# Tuning a nanobody against a DUF2283 domain-containing protein

The starting design was a 125-residue nanobody (VHH), modelled with its third binding loop, CDR3, lying along a strand of a DUF2283 domain-containing protein from Chloroflexota. All structures and binding effects described here were computed, not measured.

Target sequence: MWFATRTRRWSHPWLGRSDMARATYDPDADILYVMLRDGEKIERQTFLDDLRVIDHSATGVVVGVEFMCASEGVDLGDVPFARQVEDLIGRSGHSFRILV

Starting design: EVQLVESGGGVVQPGGSLRLSCAASGFTFSIYIMYWYRQAAGIERELIASIRRTGSAKYVDSVKGRFTISRDNSENTMYLQMNSLRAEDTGLYYCAKLNIRPGETADVGDVTHYWGQGTLVTVSS

The predicted pose of the binder on its target:
Amino acid sequence: MWFATRTRRWSHPWLGRSDMARATYDPDADILYVMLRDGEKIERQTFLDDLRVIDHSATGVVVGVEFMCASEGVDLGDVPFARQVEDLIGRSGHSFRILV
Amino acid sequence: EVQLVESGGGVVQPGGSLRLSCAASGFTFSIYIMYWYRQAAGIERELIASIRRTGSAKYVDSVKGRFTISRDNSENTMYLQMNSLRAEDTGLYYCAKLNIRPGETADVGDVTHYWGQGTLVTVSS
Repeated sequence: MWFATRTRRWSHPWLGRSDMARATYDPDADILYVMLRDGEKIERQTFLDDLRVIDHSATGVVVGVEFMCASEGVDLGDVPFARQVEDLIGRSGHSFRILV
Repeated sequence: EVQLVESGGGVVQPGGSLRLSCAASGFTFSIYIMYWYRQAAGIERELIASIRRTGSAKYVDSVKGRFTISRDNSENTMYLQMNSLRAEDTGLYYCAKLNIRPGETADVGDVTHYWGQGTLVTVSS
């Protein structure tokens, strides 16, 4: 469910999205996605654990971070660019508990 | 050859309990995150619980407080204790692992699950 569903969903981001970094939330899947580099294709993924995935471009640039079960808390430990990620989450229009 | 074999499923009345087991072989069990998924008729498999090598566990909201995941690394076995069972818990229960370890990087599309054959849990109607 988590990985298989997410693989199909995340391999095809919508065209025409803004070139700005942002956080978006899918309440049905309870997935918070923080896009650090808009318009970059996700080619590789690093699984920090079952709830936190770092997305990379083909050249290894971090393009986004995915948080599963985000309504239960968002753990920023070992997340790259954590200050920027936290700022984007705070500006998303949704409230999340940031875990320390 | 990776093998995951679930057992312990059966028919139980609402409010009852079952304990599922997942016997693992063909890989170093103690270093992987292990998962329980379930699949009700007509829907996709859903993750319900995970357990890190240390025994640290996470659950989806629908099973918290009712289900307990545990592991015995010396026996290469994972368990799911299911209490206070409800009709909506009916389904095929799978243990799973990813083909990568936590912290590893893989190409999109190359990360896959290894699944068992599943064990059926029916909460009587």

Residues are numbered sequentially along each chain, not by an antibody scheme. In CDR3, the backbones of G103, A106 and V108 formed hydrogen bonds with those of target F47, Q45 and E43, respectively, while binder T105 bonded to target T46. The binder's L98, I100 and V111 gathered around the aromatic ring of target F47. From CDR2, S50 formed a hydrogen bond to target D50, and R52 made a salt bridge with target D49.

Each round edited the best design so far, called the parent sequence, and was compared with it.

## Round 1: Y59L+I100L+E104R

In the predictions, Y59L+I100L+E104R appeared to compromise binding. In CDR3, I100 had rested against target F47 and E104 had brushed target residues 45 to 47, while Y59 in CDR2 had grazed target E72. The variant could not be placed with confidence, so its contacts were unknown. Leucine branches differently from isoleucine and may have fitted the ring less well, but the charge reversal and the lost tyrosine were also possible causes. The starting design remained the parent sequence.

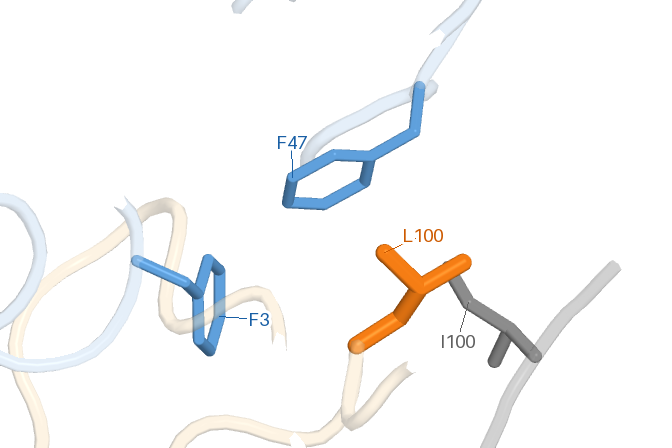
I100L near target F3 and F47, with the variant laid onto the parent's pose, the old side chain in gray, the new one in orange and target residues in blue. Each close-up shows one of several predicted models, with close polar atoms joined by dashes; the description keeps to bonds found in a majority of the models.

## Round 2: H113D

Under H113D, the predicted affinity of the binder moved downward. H113, late in CDR3, had no steady contact with the target, and the variant had no reliable pose, so contacts did not explain the result. The added negative charge may have acted indirectly, perhaps on the shape of the loop. Histidine was retained.

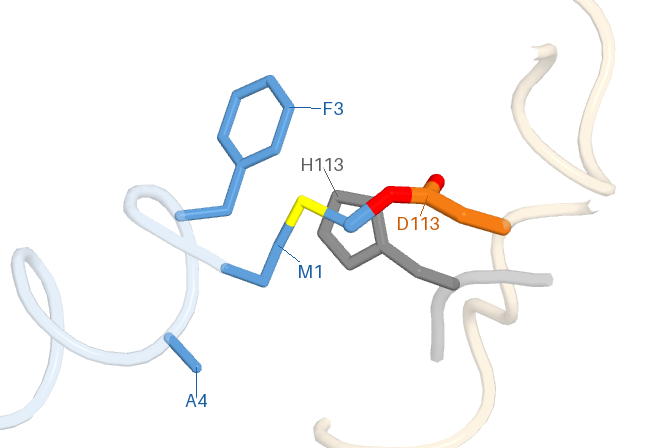
H113D, shown with target M1, F3 and A4.

## Round 3: E104Y+T105L+A106V

Engineered into the parent sequence, E104Y+T105L+A106V loosened predicted binding to the target. These consecutive CDR3 residues had followed the target strand: E104 touched it lightly, T105 lay against R44 and bonded to T46, and A106 paired with the backbone of Q45. No dependable pose emerged after the edits. Leucine lacks the hydroxyl of threonine, which suggested one cost, although the three changes could not be separated. None was kept.

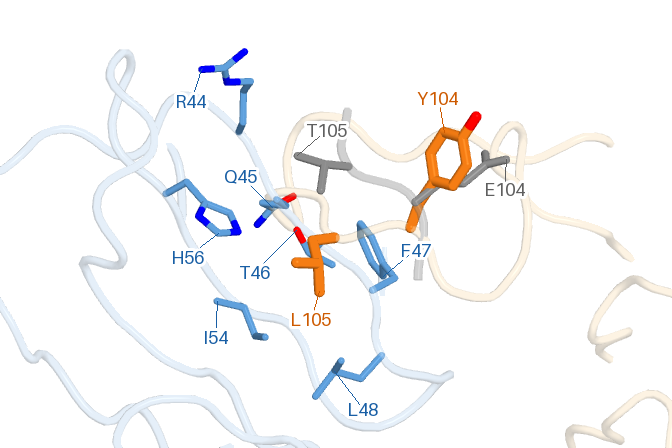
T105L and E104Y superimposed on the parent's pose, near target residues R44 to L48.

## Round 4: P102V+V111A

Of the two, the parent sequence and the P102V+V111A variant, the better predicted binder was the parent, which stayed. In CDR3, P102 had only skimmed target F47 and L48, whereas V111 had packed against F47. The variant's placement was uncertain. Alanine would cover less of the ring, and replacing proline frees the backbone, so either poorer packing or a more flexible loop could have been responsible.

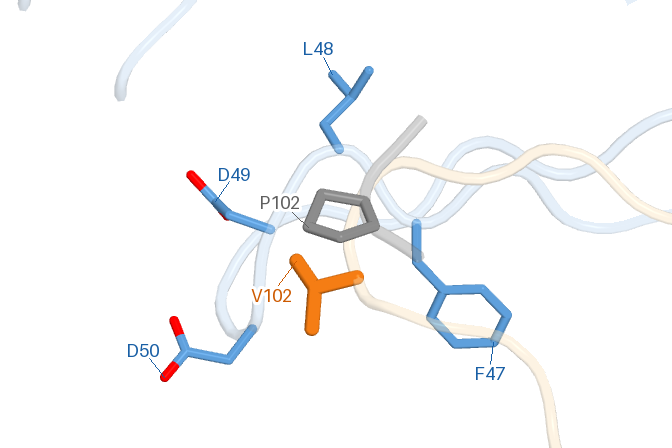
P102V beside target F47, L48, D49 and D50.

## Round 5: I100Y+V108D+V111W

Carrying I100Y+V108D+V111W, the binder was impaired in predicted binding relative to the parent sequence. Its I100 and V111 had both met target F47, and V108 had lain across target residues I42 to Q45. The variant gave no trustworthy pose, but chemistry suggested two difficulties. The large aromatic side chains may have crowded F47, and aspartate would have brought a negative charge into a packed position near target E43. The edits were discarded.

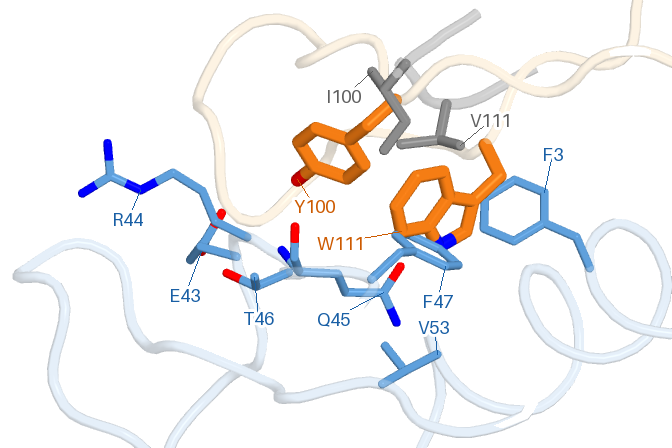
V111W and I100Y overlaid on the parent's pose, with target F3, E43 to F47, and V53.

## Round 6: S50A+G103S

As modelled, S50A+G103S appeared to weaken binding. S50 in CDR2 had formed a hydrogen bond to target D50, and G103 in CDR3 had paired with the backbone of target F47. Where the variant sat was unresolved. Alanine has no side-chain hydroxyl to offer a carboxylate, and serine allows fewer backbone shapes than glycine, so either edit might have contributed. The parent sequence was unchanged.

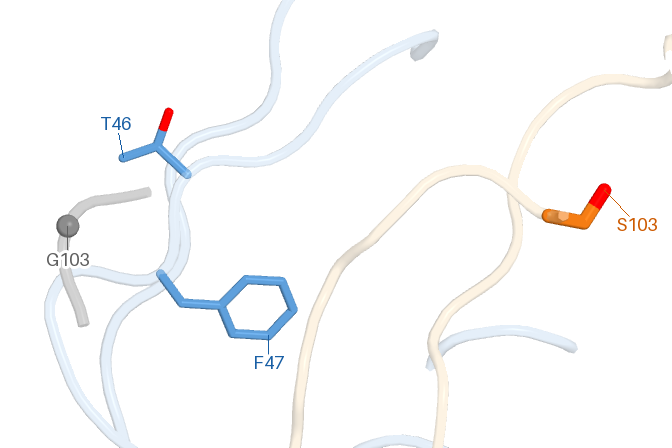
G103S laid onto the parent's pose, next to target T46 and F47.

## Round 7: G103I

With G103I, computed affinity fell. This single edit put a bulky, branched side chain where the CDR3 backbone had bonded to target F47, and the binder no longer had a well-defined pose. A reasonable inference, also consistent with the serine variant, was that this close approach depended on the small size or flexibility of glycine. G103 stayed.

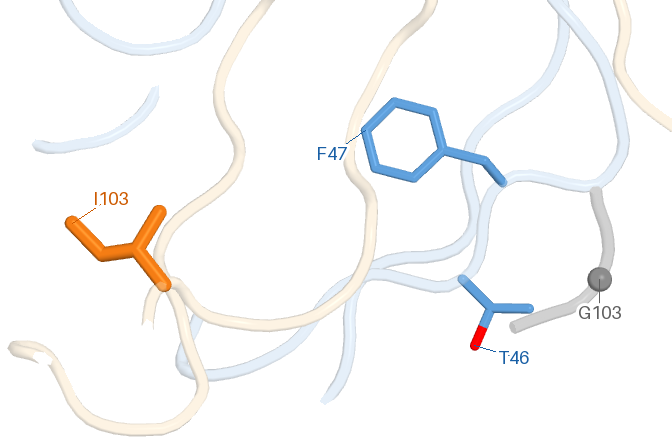
G103I superimposed on the parent's pose, with target T46 and F47.

## Round 8: P102R+G103L+A106T

Introduced into the parent sequence, P102R+G103L+A106T loosened modelled binding. Binder P102 had made glancing contact with target F47 and L48, while G103 and A106 had supplied backbone bonds to target F47 and Q45. The new contacts could not be established. Losing adjacent proline and glycine residues may have reshaped CDR3, and round 7 made the glycine a suspect. The threonine's own effect was unknown, and all three edits were dropped.

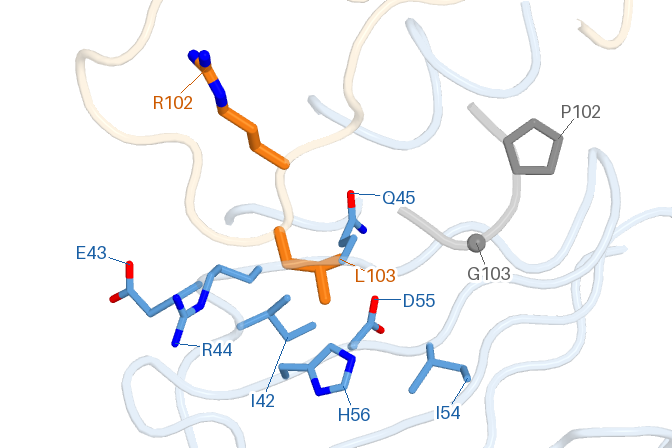
P102R and G103L overlaid on the parent's pose, with target I42 to Q45 and I54 to H56.

## Round 9: I33R+R52K+G103E

Between the parent sequence and the I33R+R52K+G103E variant, the better predicted binder was the parent. I33 in CDR1 had lightly touched target D49 and D50, R52 in CDR2 had formed the salt bridge to D49, and G103 had bonded to target F47. The variant lacked a convincing pose. Positive side chains might suit those aspartates, but any such benefit could have been masked by replacing the glycine. Nothing was carried forward.

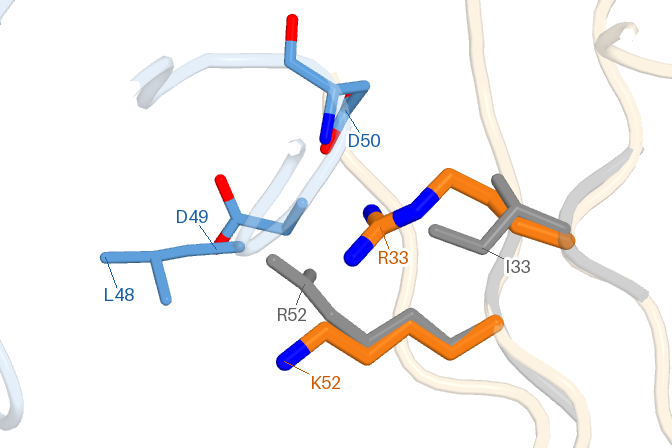
I33R and R52K laid onto the parent's pose, near target L48, D49 and D50.

## Round 10: D107Y+V108S+H113L

Bearing D107Y+V108S+H113L, the nanobody was expected to bind less well than the parent sequence. Among these CDR3 residues, D107 had grazed target E43 and R44, H113 had no consistent partner, and V108 had both packed along the strand and bonded to its backbone. The variant could not be positioned reliably. As in round 5, a polar replacement for V108 may have sacrificed packing, although neither round isolated that position. The parent was kept.

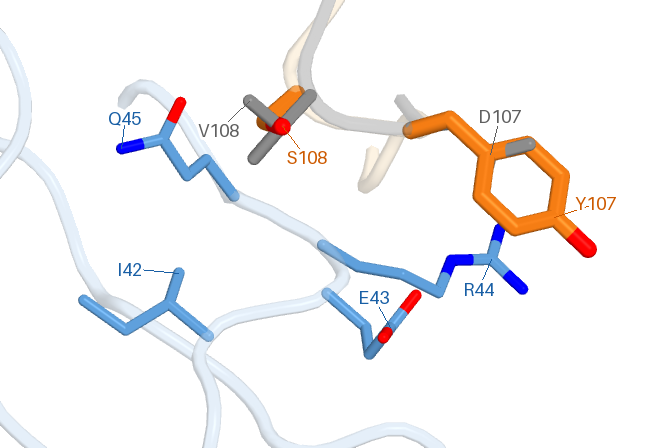
V108S and D107Y beside target I42, E43, R44 and Q45.

## Round 11: A106I

In the predictions, A106I appeared to boost binding. Alanine at this CDR3 position had offered only a backbone hydrogen bond to target Q45. Isoleucine kept that bond and also reached target F47. Side chains two positions apart on a strand point the same way, so a larger hydrophobic residue opposite Q45 was well placed to meet the ring.

The pose also shifted. Binder I33 gained a backbone hydrogen bond to target D50 and packing against target L51. Binder R52 met target C69 but lost its salt bridge to D49, and binder Y35 left target D50. The benefit may therefore have reflected both local packing and the new seating. This variant became the parent sequence.

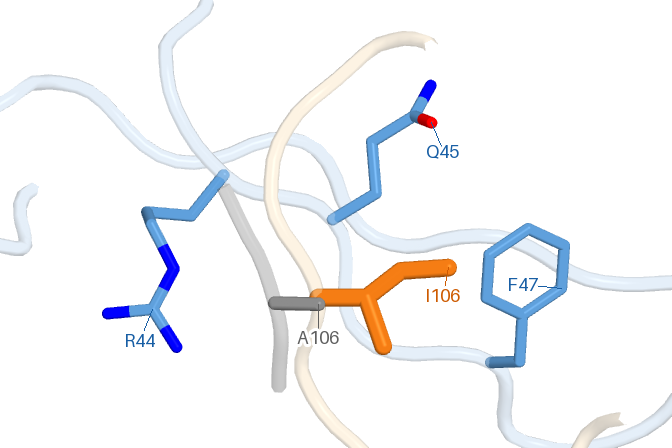
A106I with target R44, Q45 and F47.

## Round 12: E104R

Under E104R, predicted affinity dropped sharply. In the new parent, this CDR3 residue had formed a backbone-to-backbone hydrogen bond with target F47; with arginine, no confident placement was found. Arginine can make the same backbone bond, so that contact alone did not explain the loss. The charge reversal, also present in round 1, may have disturbed the loop or its electrostatic fit. E104 was retained.

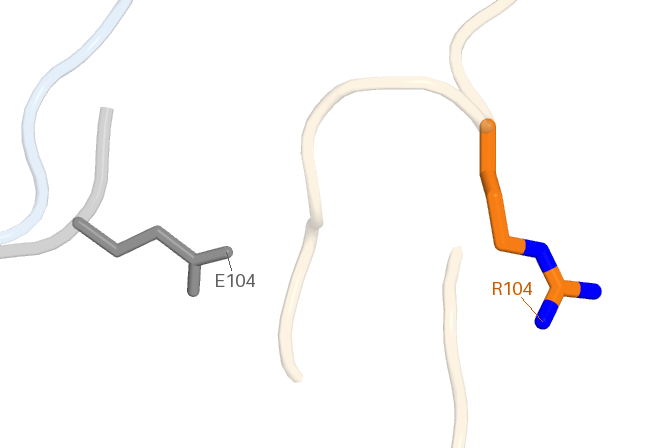
E104R superimposed on the parent's pose, with no target residue near enough to be drawn.

## Round 13: S56Y+T105S+I106Q

Built into the parent sequence, S56Y+T105S+I106Q greatly loosened predicted binding. S56 in CDR2 had bonded to target E72. In CDR3, T105 had packed against and bonded to target R44 and T46, and I106 had leaned on target F47. The variant's pose was uncertain, but each edit had a plausible cost: tyrosine added bulk at a polar contact, serine lacked threonine's methyl group, and glutamine replaced a hydrocarbon side chain with a polar one beside the ring. The set was rejected.

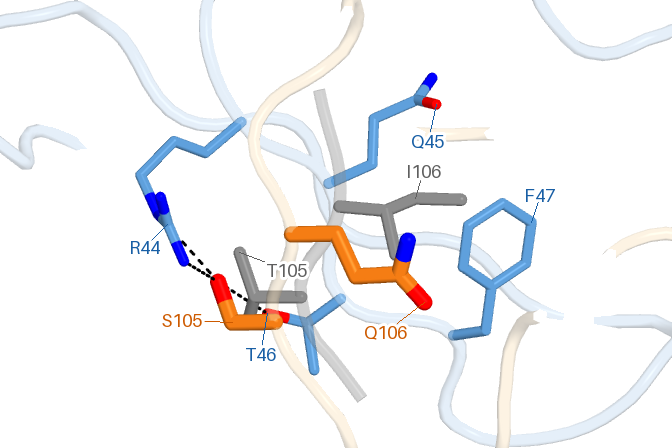
T105S and I106Q along target R44, Q45, T46 and F47.

## Round 14: I33L+R52S+I106V

Of the parent sequence and the I33L+R52S+I106V variant, the better predicted binder was the variant. In CDR1, L33 preserved the backbone bond to target D50 and the contact with L51, while trading packing on D50 for packing on target C69. In CDR2, R52 had by then been touching C69 and forming salt bridges with target D30 and E72; S52 made just a hydrogen bond to E72. In CDR3, V106 kept the same contacts as isoleucine.

The pose shifted again, bringing binder K58 against target D28. The smaller serine may have left room for leucine beside C69, though no single edit could be credited. All three passed into the parent sequence.

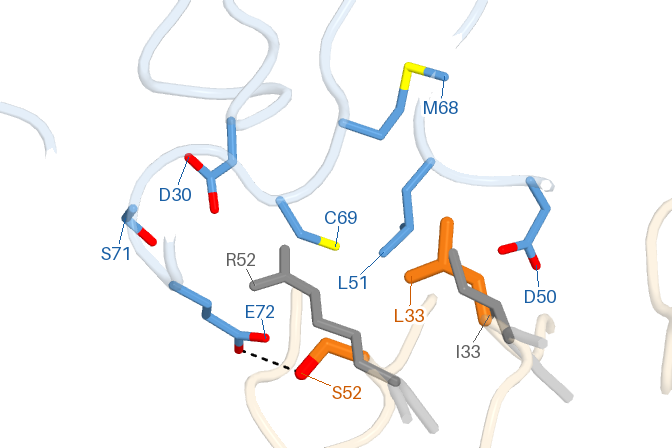
I33L and R52S among target residues including D30, D50, L51, C69 and E72.

## Round 15: I100G+T105L

Carrying I100G+T105L, the binder was severely impaired in predicted binding relative to the parent sequence. In CDR3, I100 had packed against target F47, D49 and D50, while T105 had touched target R44 and bonded to T46. No reliable pose remained. Glycine removed the packing side chain altogether, and leucine removed a hydroxyl, as in round 3. Either loss or both could have loosened the hold on the strand, and neither edit was kept.

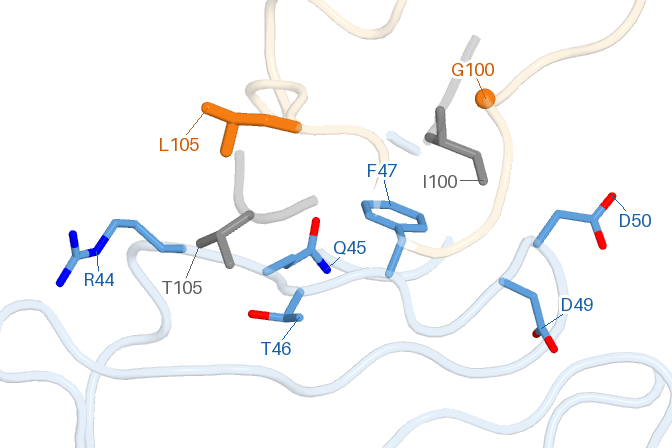
T105L and I100G overlaid on the parent's pose, with target R44 to F47, D49 and D50.

## Round 16: T54R+V106I

By computation, T54R+V106I appeared to strengthen binding. In CDR2, T54 had formed a hydrogen bond to target E72; in the shifted pose, R54 packed against that glutamate instead. Its positive charge might have suited E72, but it also lay near the like-charged target R97. In CDR3, I106 kept valine's backbone bond to target Q45 and its packing on F47, possibly covering more of the ring. The contacts did not reveal which edit mattered more. Both entered the parent sequence.

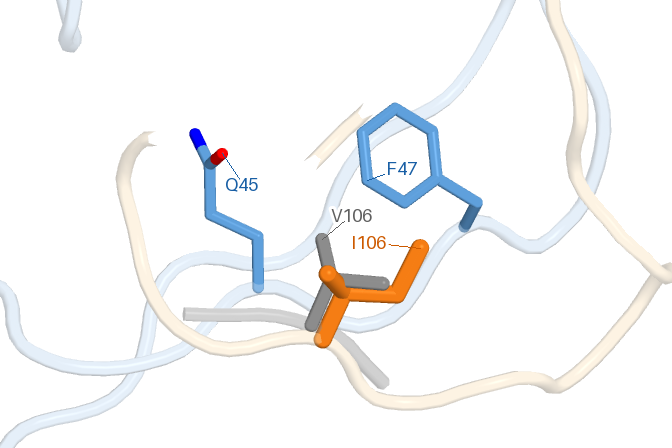
V106I beside target Q45 and F47.

## Round 17: K58R

Under K58R, predicted affinity hardly moved. K58 in CDR2 had rested on target W2 and A29 and bonded to the backbone of D28. Arginine kept the D28 and A29 contacts and added packing and a salt bridge with target D30, but no longer packed on W2. The gain and loss may have roughly cancelled, and lysine stayed.

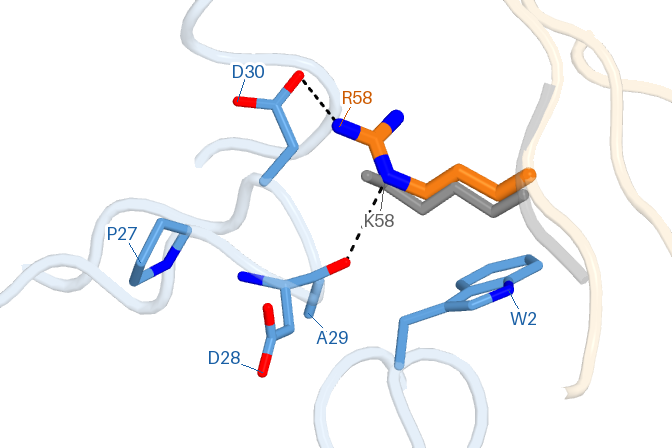
K58R with target W2 and P27 to D30.

## The final design and what the target favors

The best design came from round 16 and differed from the start by I33L+R52S+T54R+A106I. Its predicted binding was far better than that of the starting design, although its modelled interface was only moderately confident.

Final design: EVQLVESGGGVVQPGGSLRLSCAASGFTFSIYLMYWYRQAAGIERELIASISRRGSAKYVDSVKGRFTISRDNSENTMYLQMNSLRAEDTGLYYCAKLNIRPGETIDVGDVTHYWGQGTLVTVSS

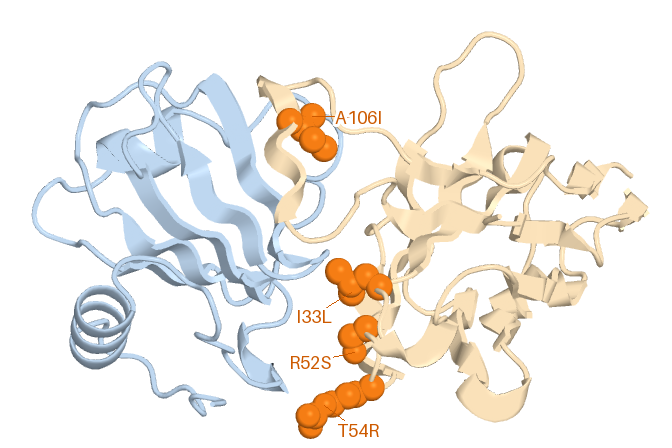
The whole final complex, with the target in pale blue, the binder in pale orange and side chains that differ from the start as orange spheres.

The predictions favored a CDR3 that paired with the target strand from E43 to F47 through the backbones of binder residues 103, 104, 106 and 108. Around target F47, they favored medium-sized aliphatic side chains: I100, V111, and isoleucine or valine at 106. Single edits gave the clearest evidence, supporting isoleucine over alanine at 106 and the retention of G103, E104 and H113. Support for the hydroxyl-bearing T105 and the hydrophobic I100, V108 and V111 came from contacts and combined edits.

Away from the strand, the favored binder set hydrophobic L33 against target L51 and C69, and a small polar S52 and a long R54 beside target E72. Lysine or arginine at binder position 58 served about equally near target D28.

The predictions argued against bulk at binder position 103, arginine at 104 and aspartate at 113. More tentatively, they disfavored polar residues at 106 or 108, leucine at 105, and much larger or smaller side chains at 100 and 111. Salt bridges were a poor guide to predicted binding, whereas every improved design kept the backbone pairing and the hydrophobic packing around target F47.